The target was aminopeptidase N, with this sequence: MSGPSQPKVVDEEWSDERVQGFLALLPRDETDPDYHVLRQAYEYMLARDYARFVAYFAEAGRNINALSPEGETMLDRVAEHARGAEYAQILRDAGGKKAAEL

The starting minibinder was: SPFREMIQELKEELEELFREGDDLEEAEDVLEDAADAVFDEYPGQTDEFREVFHELMDMLWERMNQ

A model of the two together, with the target as the first chain:
């Protein structure tokens, strides 16, 4: 029931496997792994896929408010970007805060 | 436009890595560095960058799942 056996392919959404795969990405430096995967997903995923990613991220118990080496959360970073409002809302709905709010 | 030239150079570098029988981890690193750099340098153009990097990641993912 909760997983139709024959879904129609009507758009370019990434598969769950592909979206969840971003959780395993590792930084090459000392960046917090939680911040790293939030940023990498943000740079590649359309907003609908990012929403699914963030849901998986939260389900895995990861820290949505992990800080970059510069002391910013992912929400801080997205707020600086043009047309980032949809992504910012996705983060905020999952408990994302700016670093000043922590 | 430095952005357009950088994207062309990135595509050429990735294609060469794929031809060389390639370390897919290295291709991922190249793509990661480029994406981080343009999102930092040009925060006013993020929709355009994402469309490009979404496509490039799609290509890389298909290679990883051959």
């Amino acid at each position: 029931m909760s997983g139709p056996s024959q879904p129609k392919v009507v758009d370019e959404e990434w598969s769950d496997e592909r979206v969840q795969g971003f959780l395993a990405l590792l930084p090459r430096d000392e960046t917090d792994p939680d911040y790293h995967v939030l940023r990498q997903a943000y740079e590649y995923m359309l907003a609908r896929d990012y929403a699914r990613f963030v849901a998986y991220f939260a389900e895995a118990g990861r820290n949505i408010n992990a800080l970059s080496p510069e002391g910013e959360t992912m929400l801080d970073r997205v707020a600086e970007h043009a047309r980032g409002a949809e992504y910012a809302q996705i983060l905020r709905d999952a408990g994302g805060k700016k670093a000043a709010e922590l | 436009s430095p952005f357009r030239e950088m994207i062309q150079e990135l595509k050429e570098e990735l294609e060469e890595l794929f031809r060389e029988g390639d370390d897919l981890e290295e291709a991922e690193d190249v793509l990661e560095d480029a994406a981080d750099a343009v999102f930092d340098e040009y925060p006013g153009q993020t929709d355009e960058f994402r469309e490009v990097f979404h496509e490039l990641m799609d290509m890389l993912w298909e290679r990883m799942n051959q």

All structures and binding outcomes described here came from computational prediction, and none was measured.

## Design 1: helix 3

The substitutions were Phe53 to Ile, Met57 to Tyr and Asp58 to Ser. In the starting binder, the first baseline, Phe53 rested against target Tyr44, Met57 against target Trp14, Phe22 and Tyr44, and Asp58 formed a salt bridge with target Arg18.

Together, the changes were predicted to favor binding, and this became the baseline. Ile53 kept its contact, Ser58 hydrogen-bonded to Arg18, and Tyr57 added Arg18 to methionine's partners, although binder Asp36 lost target Arg39 and Gln40. An aromatic ring may have suited this largely aromatic patch, but its effect was not isolated.

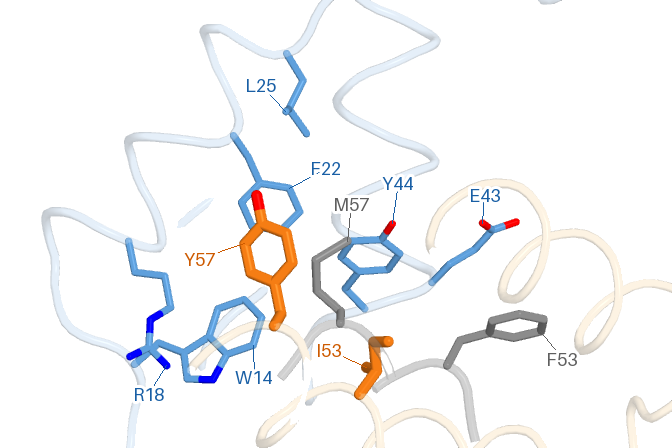
Met57 to Tyr and Phe53 to Ile (old side chains gray, new orange), with target Trp14, Arg18, Phe22 and Tyr44 in blue. Dashes in these pictures mark polar contacts in a single prediction; the text follows the consensus of the predictions, so the two can differ.

## Design 2: helices 2 and 3

This design changed Phe39 to Asp, Asp40 to Ala, Asp47 to Leu and Glu48 to Asp. Phe39 had touched target Tyr42, Glu43 and His81, while Asp40 and Asp47 paired with target Arg77 and Arg83, respectively. Glu48 had no steady partner.

Binding was expected to be far weaker than the baseline's. No reliable bound arrangement emerged, plausibly because two salt bridges were removed and a negative charge replaced a ring beside Glu43.

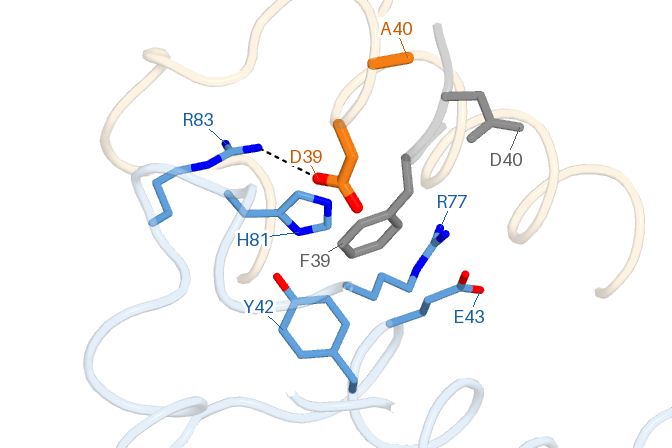
Phe39 to Asp and Asp40 to Ala, with target Tyr42, Glu43, Arg77 and His81.

## Design 3: mostly helix 2

Next came Asp29 to Trp, Ala35 to His, Asp36 to Tyr and Glu51 to Leu. Asp29 had paired with target Arg28, Ala35 sat against target Glu43 and Tyr44, and Asp36 lay near Glu43's like charge. Glu51 made no consistent contact.

Following these substitutions, the modelled complex showed severely impaired binding. The binder could not be placed with confidence; three larger side chains on helix 2 may have crowded the interface.

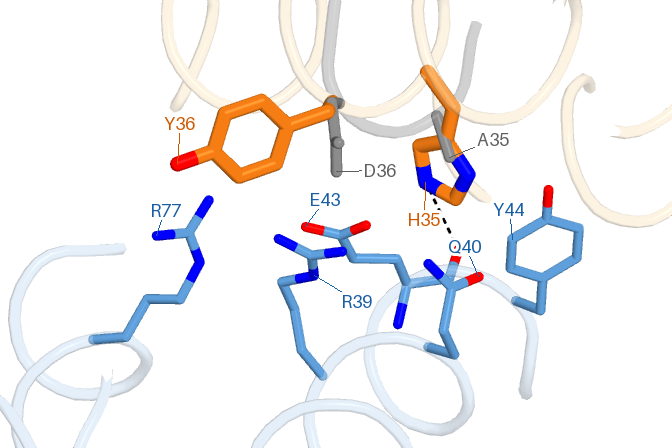
Ala35 to His and Asp36 to Tyr, with target Arg39, Gln40, Glu43 and Tyr44.

## Design 4: helix 1

The only substitution was Phe18 to Ile, at a binder position with no steady target contact.

Predicted binding improved, and Ile18 joined the baseline. It made no steady contact either, but binder Thr46, Asp47 and Arg50 gained interactions with target His81, Arg83 and Tyr42, respectively, while some other contacts disappeared. A shift in the packing between the binder's helices could have been responsible.

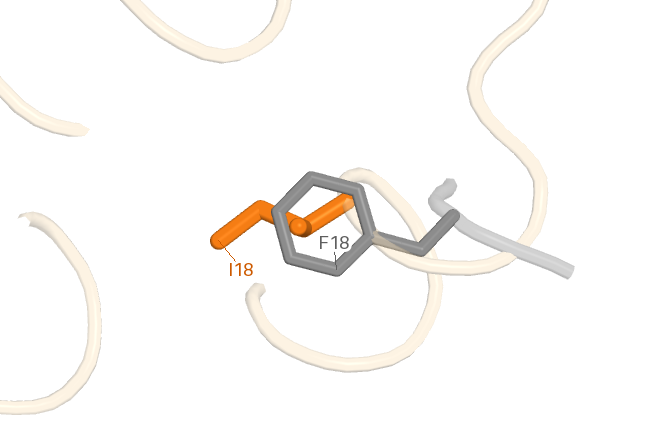
Phe18 to Ile, with the old binder laid onto the new pose and no target residue close enough to draw.

## Design 5: loops and helix 2

Asp22 to Pro and Gly44 to Glu in the binder's loops accompanied Asp29 to Glu. Asp22 had no regular partner, Gly44 grazed target Ala82, and Asp29 lay against target Arg28.

With these included, the binder was predicted to underperform the baseline. Glu29 stayed against Arg28 and Glu44 formed a salt bridge with target Arg83, but binder Thr46 and His54 lost target His81 and Tyr44, and binder Arg50 lost a hydrogen bond to target Tyr42. The loop changes may have altered how helix 3 sat.

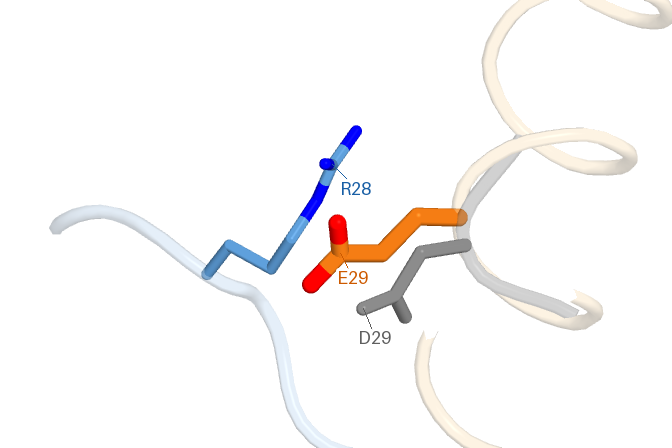
Asp29 to Glu, beside target Arg28.

## Design 6: helix 2

The substitutions were Glu28 to Ser, Ala35 to Gln, Asp36 to Glu and Asp40 to Tyr. Glu28 had brushed target Leu25 and Tyr44, and Ala35 touched target Glu43. In this baseline, Asp36 engaged target Arg39 and Gln40, and Asp40 formed salt bridges with target Arg39 and Arg77.

This set was predicted to strongly disfavor binding, and no dependable complex emerged. Glutamine may have been too large for alanine's space, and tyrosine could not supply the charge that matched the arginines.

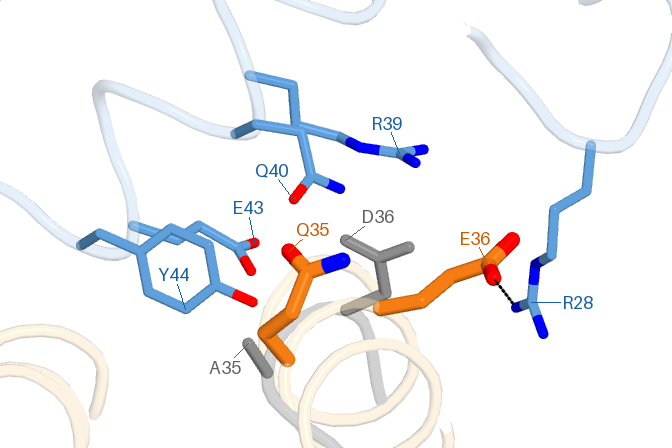
Ala35 to Gln and Asp36 to Glu, with target Arg39, Gln40, Glu43 and Tyr44.

## Design 7: around the second loop

This design combined Asp40 to Thr, Gly44 to Gln and Asp47 to Ser. Asp40 had paired with target Arg39 and Arg77, Asp47 with target Arg83, and Gly44 just reached target Ala82.

Binding was expected to be weaker than the baseline's. Thr40 hydrogen-bonded to both its arginines, while Gln44 and Ser47 made only glancing contacts. Neutral side chains were probably poorer partners for this positively charged surface.

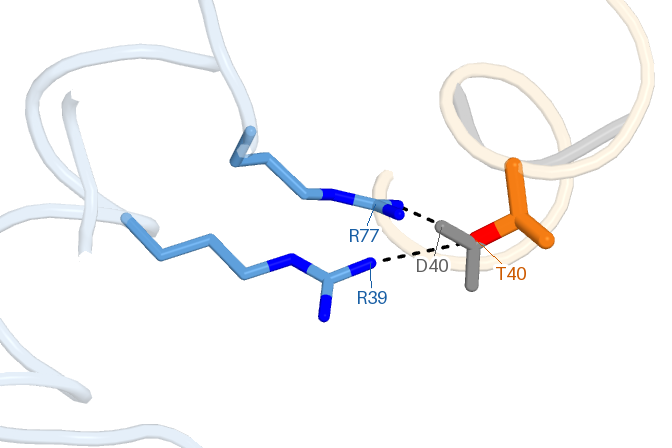
Asp40 to Thr, with target Arg39 and Arg77.

## Design 8: three acids and a ring

The changes were Asp29 to Asn, Glu32 to Val, Phe39 to Gly and Asp47 to Ala. Asp29 and Glu32 had met target Arg28, with Glu32 also reaching target Gln40 and Tyr44. Phe39 lay across target Tyr42 and Glu43, and Asp47 paired with target Arg83.

After these substitutions, the complex showed greatly impaired predicted binding, with no well-defined placement. Likely contributors were the lost charges and the glycine, which removes packing surface and tends to destabilize helices.

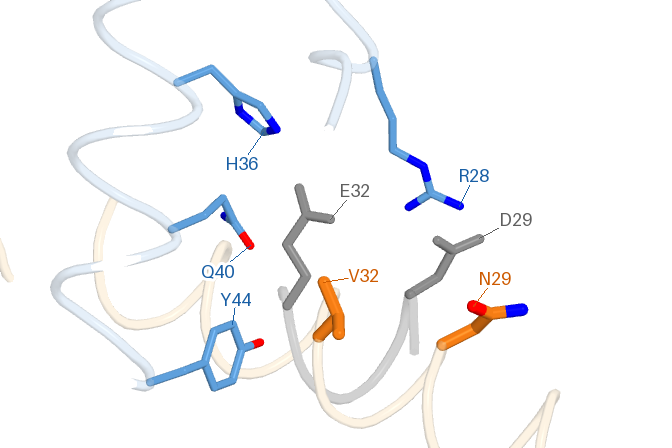
Glu32 to Val and Asp29 to Asn, with target Arg28, His36, Gln40 and Tyr44.

## Design 9: four acidic positions

Here the substitutions were Asp29 to Tyr, Asp36 to Val, Asp47 to His and Glu62 to Leu. Asp29 had touched target Arg28, Asp36 target Arg39 and Gln40, and Asp47 target Arg83. Glu62 skimmed target Arg18.

Computed binding deteriorated sharply. Tyr29 and His47 still lay against their arginines, but Val36 and Leu62 hardly reached the target. The missing salt bridges at binder positions 36 and 47 offered a plausible explanation.

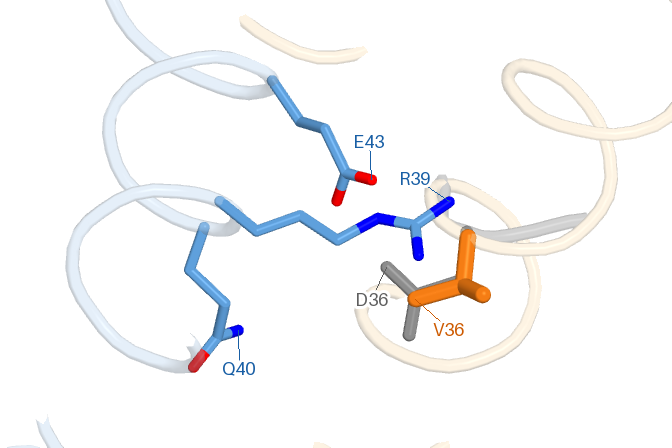
Asp36 to Val, with target Arg39, Gln40 and Glu43.

## Design 10: across the interface

This design carried Phe39 to Tyr, Pro43 to Leu, Arg50 to Leu and Tyr57 to Ile. Phe39 had touched target Tyr42 and Glu43, and Pro43 shared a backbone hydrogen bond with target Ala82. Arg50 hydrogen-bonded to target Tyr42 and Tyr87, while Tyr57 covered target Trp14, Arg18, Phe22 and Tyr44.

With this combination, the binder was expected to fall far short of the baseline. Its position on the target was uncertain. Leucine's side chain could not replace arginine's hydrogen bonds, and losing proline may have loosened the loop, but no single cause stood out.

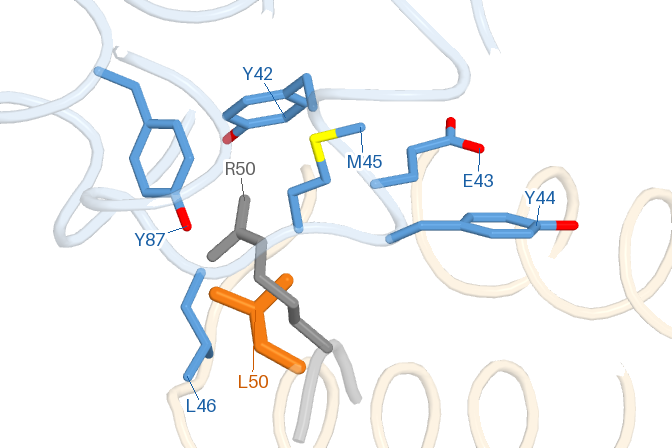
Arg50 to Leu, laid onto the earlier design's pose, with target Tyr42 and Tyr87.

## Design 11: position 28

Glu28 to Gln changed a helix 2 residue that had only grazed target Leu25 and Tyr44.

The substitution had a neutral predicted influence on binding and was not kept. Gln28 made the same light contacts, suggesting that charge mattered little there.

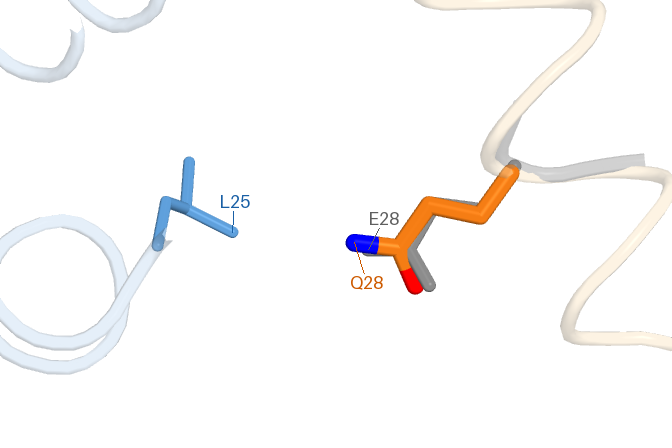
Glu28 to Gln, near target Leu25.

## Design 12: helices 2 and 3 again

The substitutions were Asp29 to Trp, Phe39 to Tyr, Asp40 to Glu and Arg50 to Lys. Asp29 had contacted target Arg28, Phe39 target Tyr42 and Glu43, Asp40 target Arg39 and Arg77, and Arg50 target Tyr42 and Tyr87.

Binding was expected to be much weaker than the baseline's. Trp29 and Tyr39 retained their partners, but Glu40 lost both salt bridges, and Lys50 bonded only to the backbone of target Tyr42 and Met45. Preserving charge apparently did not preserve the geometry of these interactions.

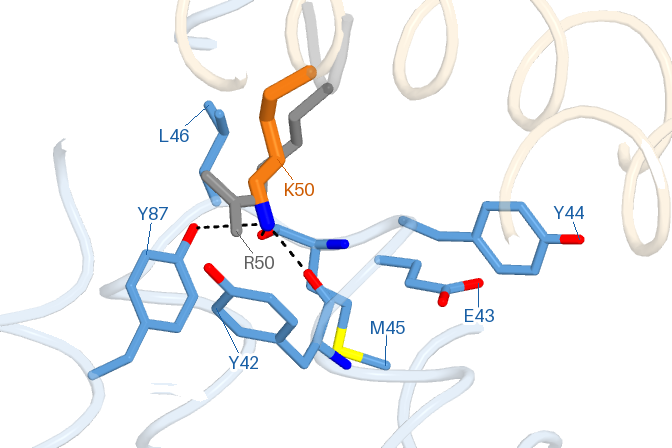
Arg50 to Lys, with target Tyr42, Met45 and Tyr87.

## Design 13: position 29

Asp29 to Ala shortened a helix 2 side chain that had rested against target Arg28.

Following this substitution, the modelled complex showed heavily impaired binding. Ala29 scarcely reached Arg28, and binder His54 lost its packing against target Tyr44. Removing a negative charge near arginine may have mattered in this background, though the contacts did not explain so large a drop.

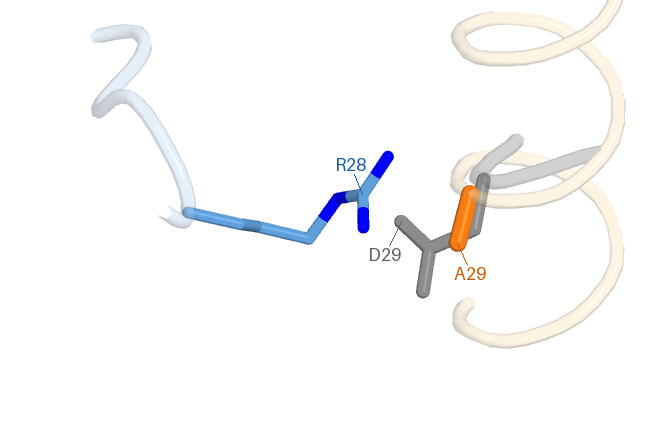
Asp29 to Ala, beside target Arg28.

## Design 14: mostly helix 3

This design combined Glu28 to Gln, Arg50 to Glu, Ile53 to Phe and Tyr57 to Trp. Glu28 had brushed target Leu25 and Tyr44, and Arg50 engaged target Tyr42 and Tyr87. Ile53 and Tyr57 both touched Tyr44, with Tyr57 also meeting target Trp14, Arg18 and Phe22.

Predicted binding improved, and all four entered the baseline. Glu50 formed a salt bridge with target Arg83, Phe53 kept Tyr44, and Trp57 exchanged Arg18 for Leu25. The larger rings may have covered the hydrophobic patch better while the new bridge offset arginine's lost bonds, but these effects were not separated.

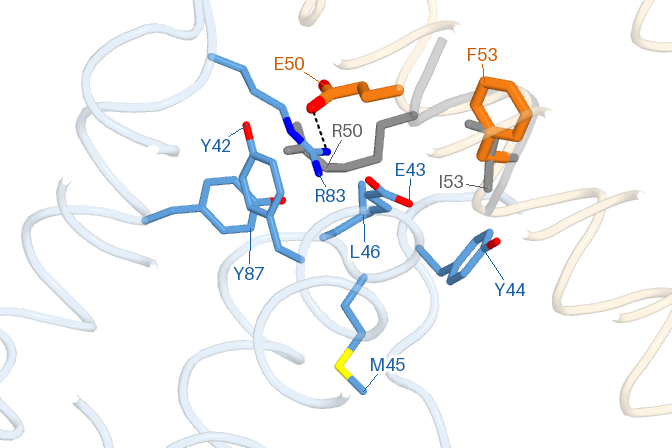
Arg50 to Glu and Ile53 to Phe, with target Tyr42, Tyr44, Arg83 and Tyr87.

## Design 15: the start of helix 3

The changes were Thr46 to Asp, Asp47 to Val and Phe53 to Gln. Thr46 had nestled against target His81 and Arg83 and hydrogen-bonded to that loop's backbone. Asp47 lightly touched the same loop, and Phe53 met target Tyr44.

Carrying these, the binder was predicted to trail the baseline by a wide margin, without a reliable docking position. Polar replacements for Thr46 and Phe53 may have disrupted two packing sites at once.

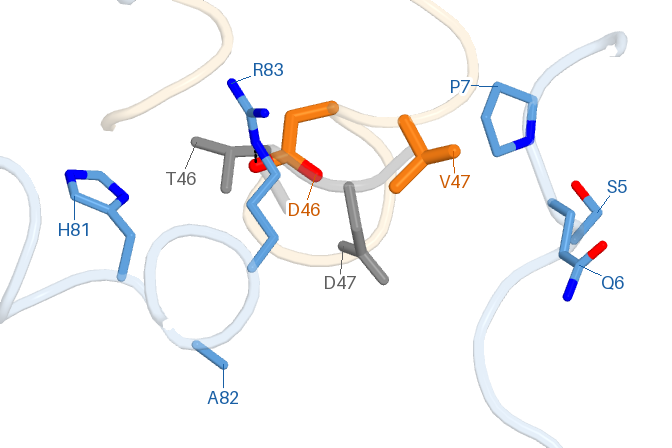
Thr46 to Asp and Asp47 to Val, with target His81, Ala82 and Arg83.

## Design 16: position 61

Trp61 to Tyr replaced a helix 3 ring that had lain against target Arg18.

The substitution was predicted to be neutral for binding, and Trp61 stayed. Tyr61 made the same contact, probably because either aromatic face could accommodate arginine.

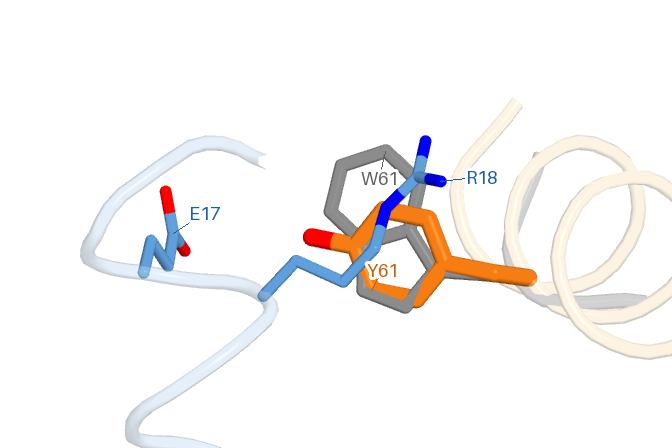
Trp61 to Tyr, with target Glu17 and Arg18.

## Design 17: from helix 2 to helix 3

Next were Leu31 to Ile, Glu32 to Leu, Gln45 to Asp and Glu50 to Gln. Leu31 had touched target Tyr44, Glu32 target Gln40, and Gln45, faintly, target Ala82. Glu50 paired with target Arg83.

Expected binding was far weaker than the baseline's. Ile31 and Leu32 kept their partners, Asp45 had none, and Gln50 met target Tyr42 and Tyr87. Binder Asp47 took over the Arg83 bridge, but binder Asp29 lost its bridge to target Arg28, and binder Phe39 lost target His81 and Arg83. These mixed changes did not clearly account for the drop.

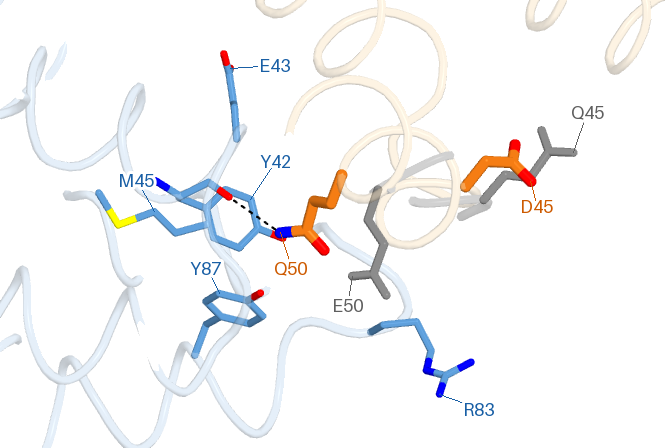
Glu50 to Gln and Gln45 to Asp, with target Tyr42, Arg83 and Tyr87.

## Design 18: positions 29, 44, 49 and 50

The substitutions were Asp29 to Ala, Gly44 to Ile, Phe49 to Ile and Glu50 to Arg. Asp29 and Glu50 had formed salt bridges with target Arg28 and Arg83, respectively. Gly44 grazed target Ala82, and Phe49 had no steady target contact.

Following these changes, the complex showed improved predicted binding, making this the baseline. Arg50 regained its hydrogen bonds and packing with target Tyr42 and Tyr87, while binder Asp47 paired with Arg83. Ala29 lay against Arg28, and neither isoleucine made substantial target contact. The restored arginine network may have helped, though it was not tested alone. Given design 13, the effect of Ala29 was either outweighed or dependent on context.

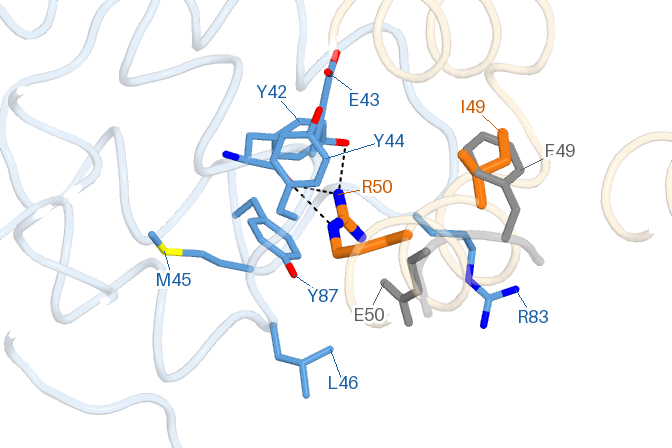
Glu50 to Arg and Phe49 to Ile, with target Tyr42, Arg83 and Tyr87.

## Design 19: position 62

Glu62 to Asp shortened a helix 3 residue that had just reached target Arg18.

Computed binding remained comparable, so Glu62 stayed. Asp62 formed a salt bridge with Arg18, perhaps too exposed to water to add much.

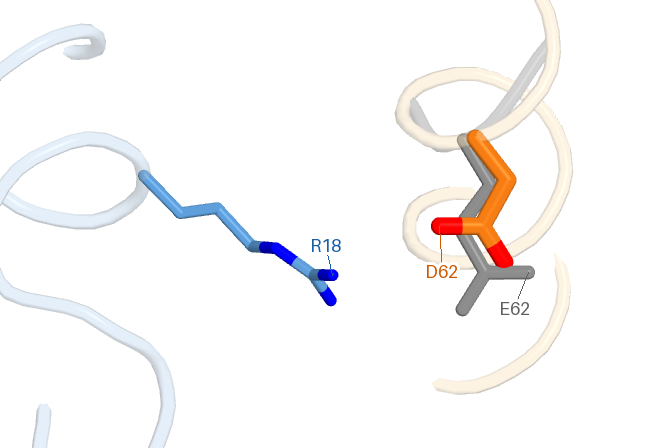
Glu62 to Asp, beside target Arg18.

## What the predictions favored

Design 18 was the best overall, with far better predicted binding than the start: SPFREMIQELKEELEELIREGDDLEEAQAVLEDAADAVFDEYPIQTDEIREVFHELWSMLWERMNQ

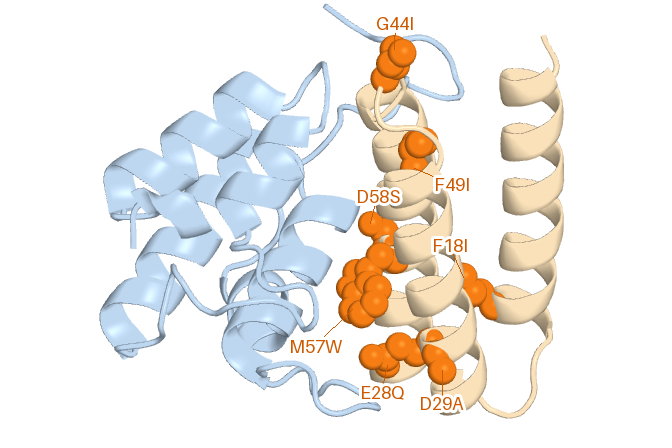
The final complex, with the target pale blue, the binder pale orange and side chains that differ from the start as orange spheres.

The predictions favored hydrophobic packing around target Tyr44, supplied by binder Leu31, a small Ala35, Phe53 and Trp57. Binder Trp57 and His54 extended that surface to target Trp14, and binder Phe39 covered target Tyr42 and Glu43. At binder position 61, either Trp or Tyr suited target Arg18.

They also favored aspartates facing the target's other arginines: binder Asp33 at Arg28, Asp36 at Arg39, Asp40 at Arg39 and Arg77, and Asp47 at Arg83. Binder Arg50 engaged target Tyr42 and Tyr87, although Glu50 offered an alternative through Arg83. Binder Pro43 and Thr46 held the target loop around His81.

The combinations to avoid, according to these predictions, included those that enlarged binder Ala35, removed the ring at position 39, or replaced Asp36, Asp40 or Asp47, even where charge was preserved. Those substitutions always came with others, so their individual costs remained uncertain.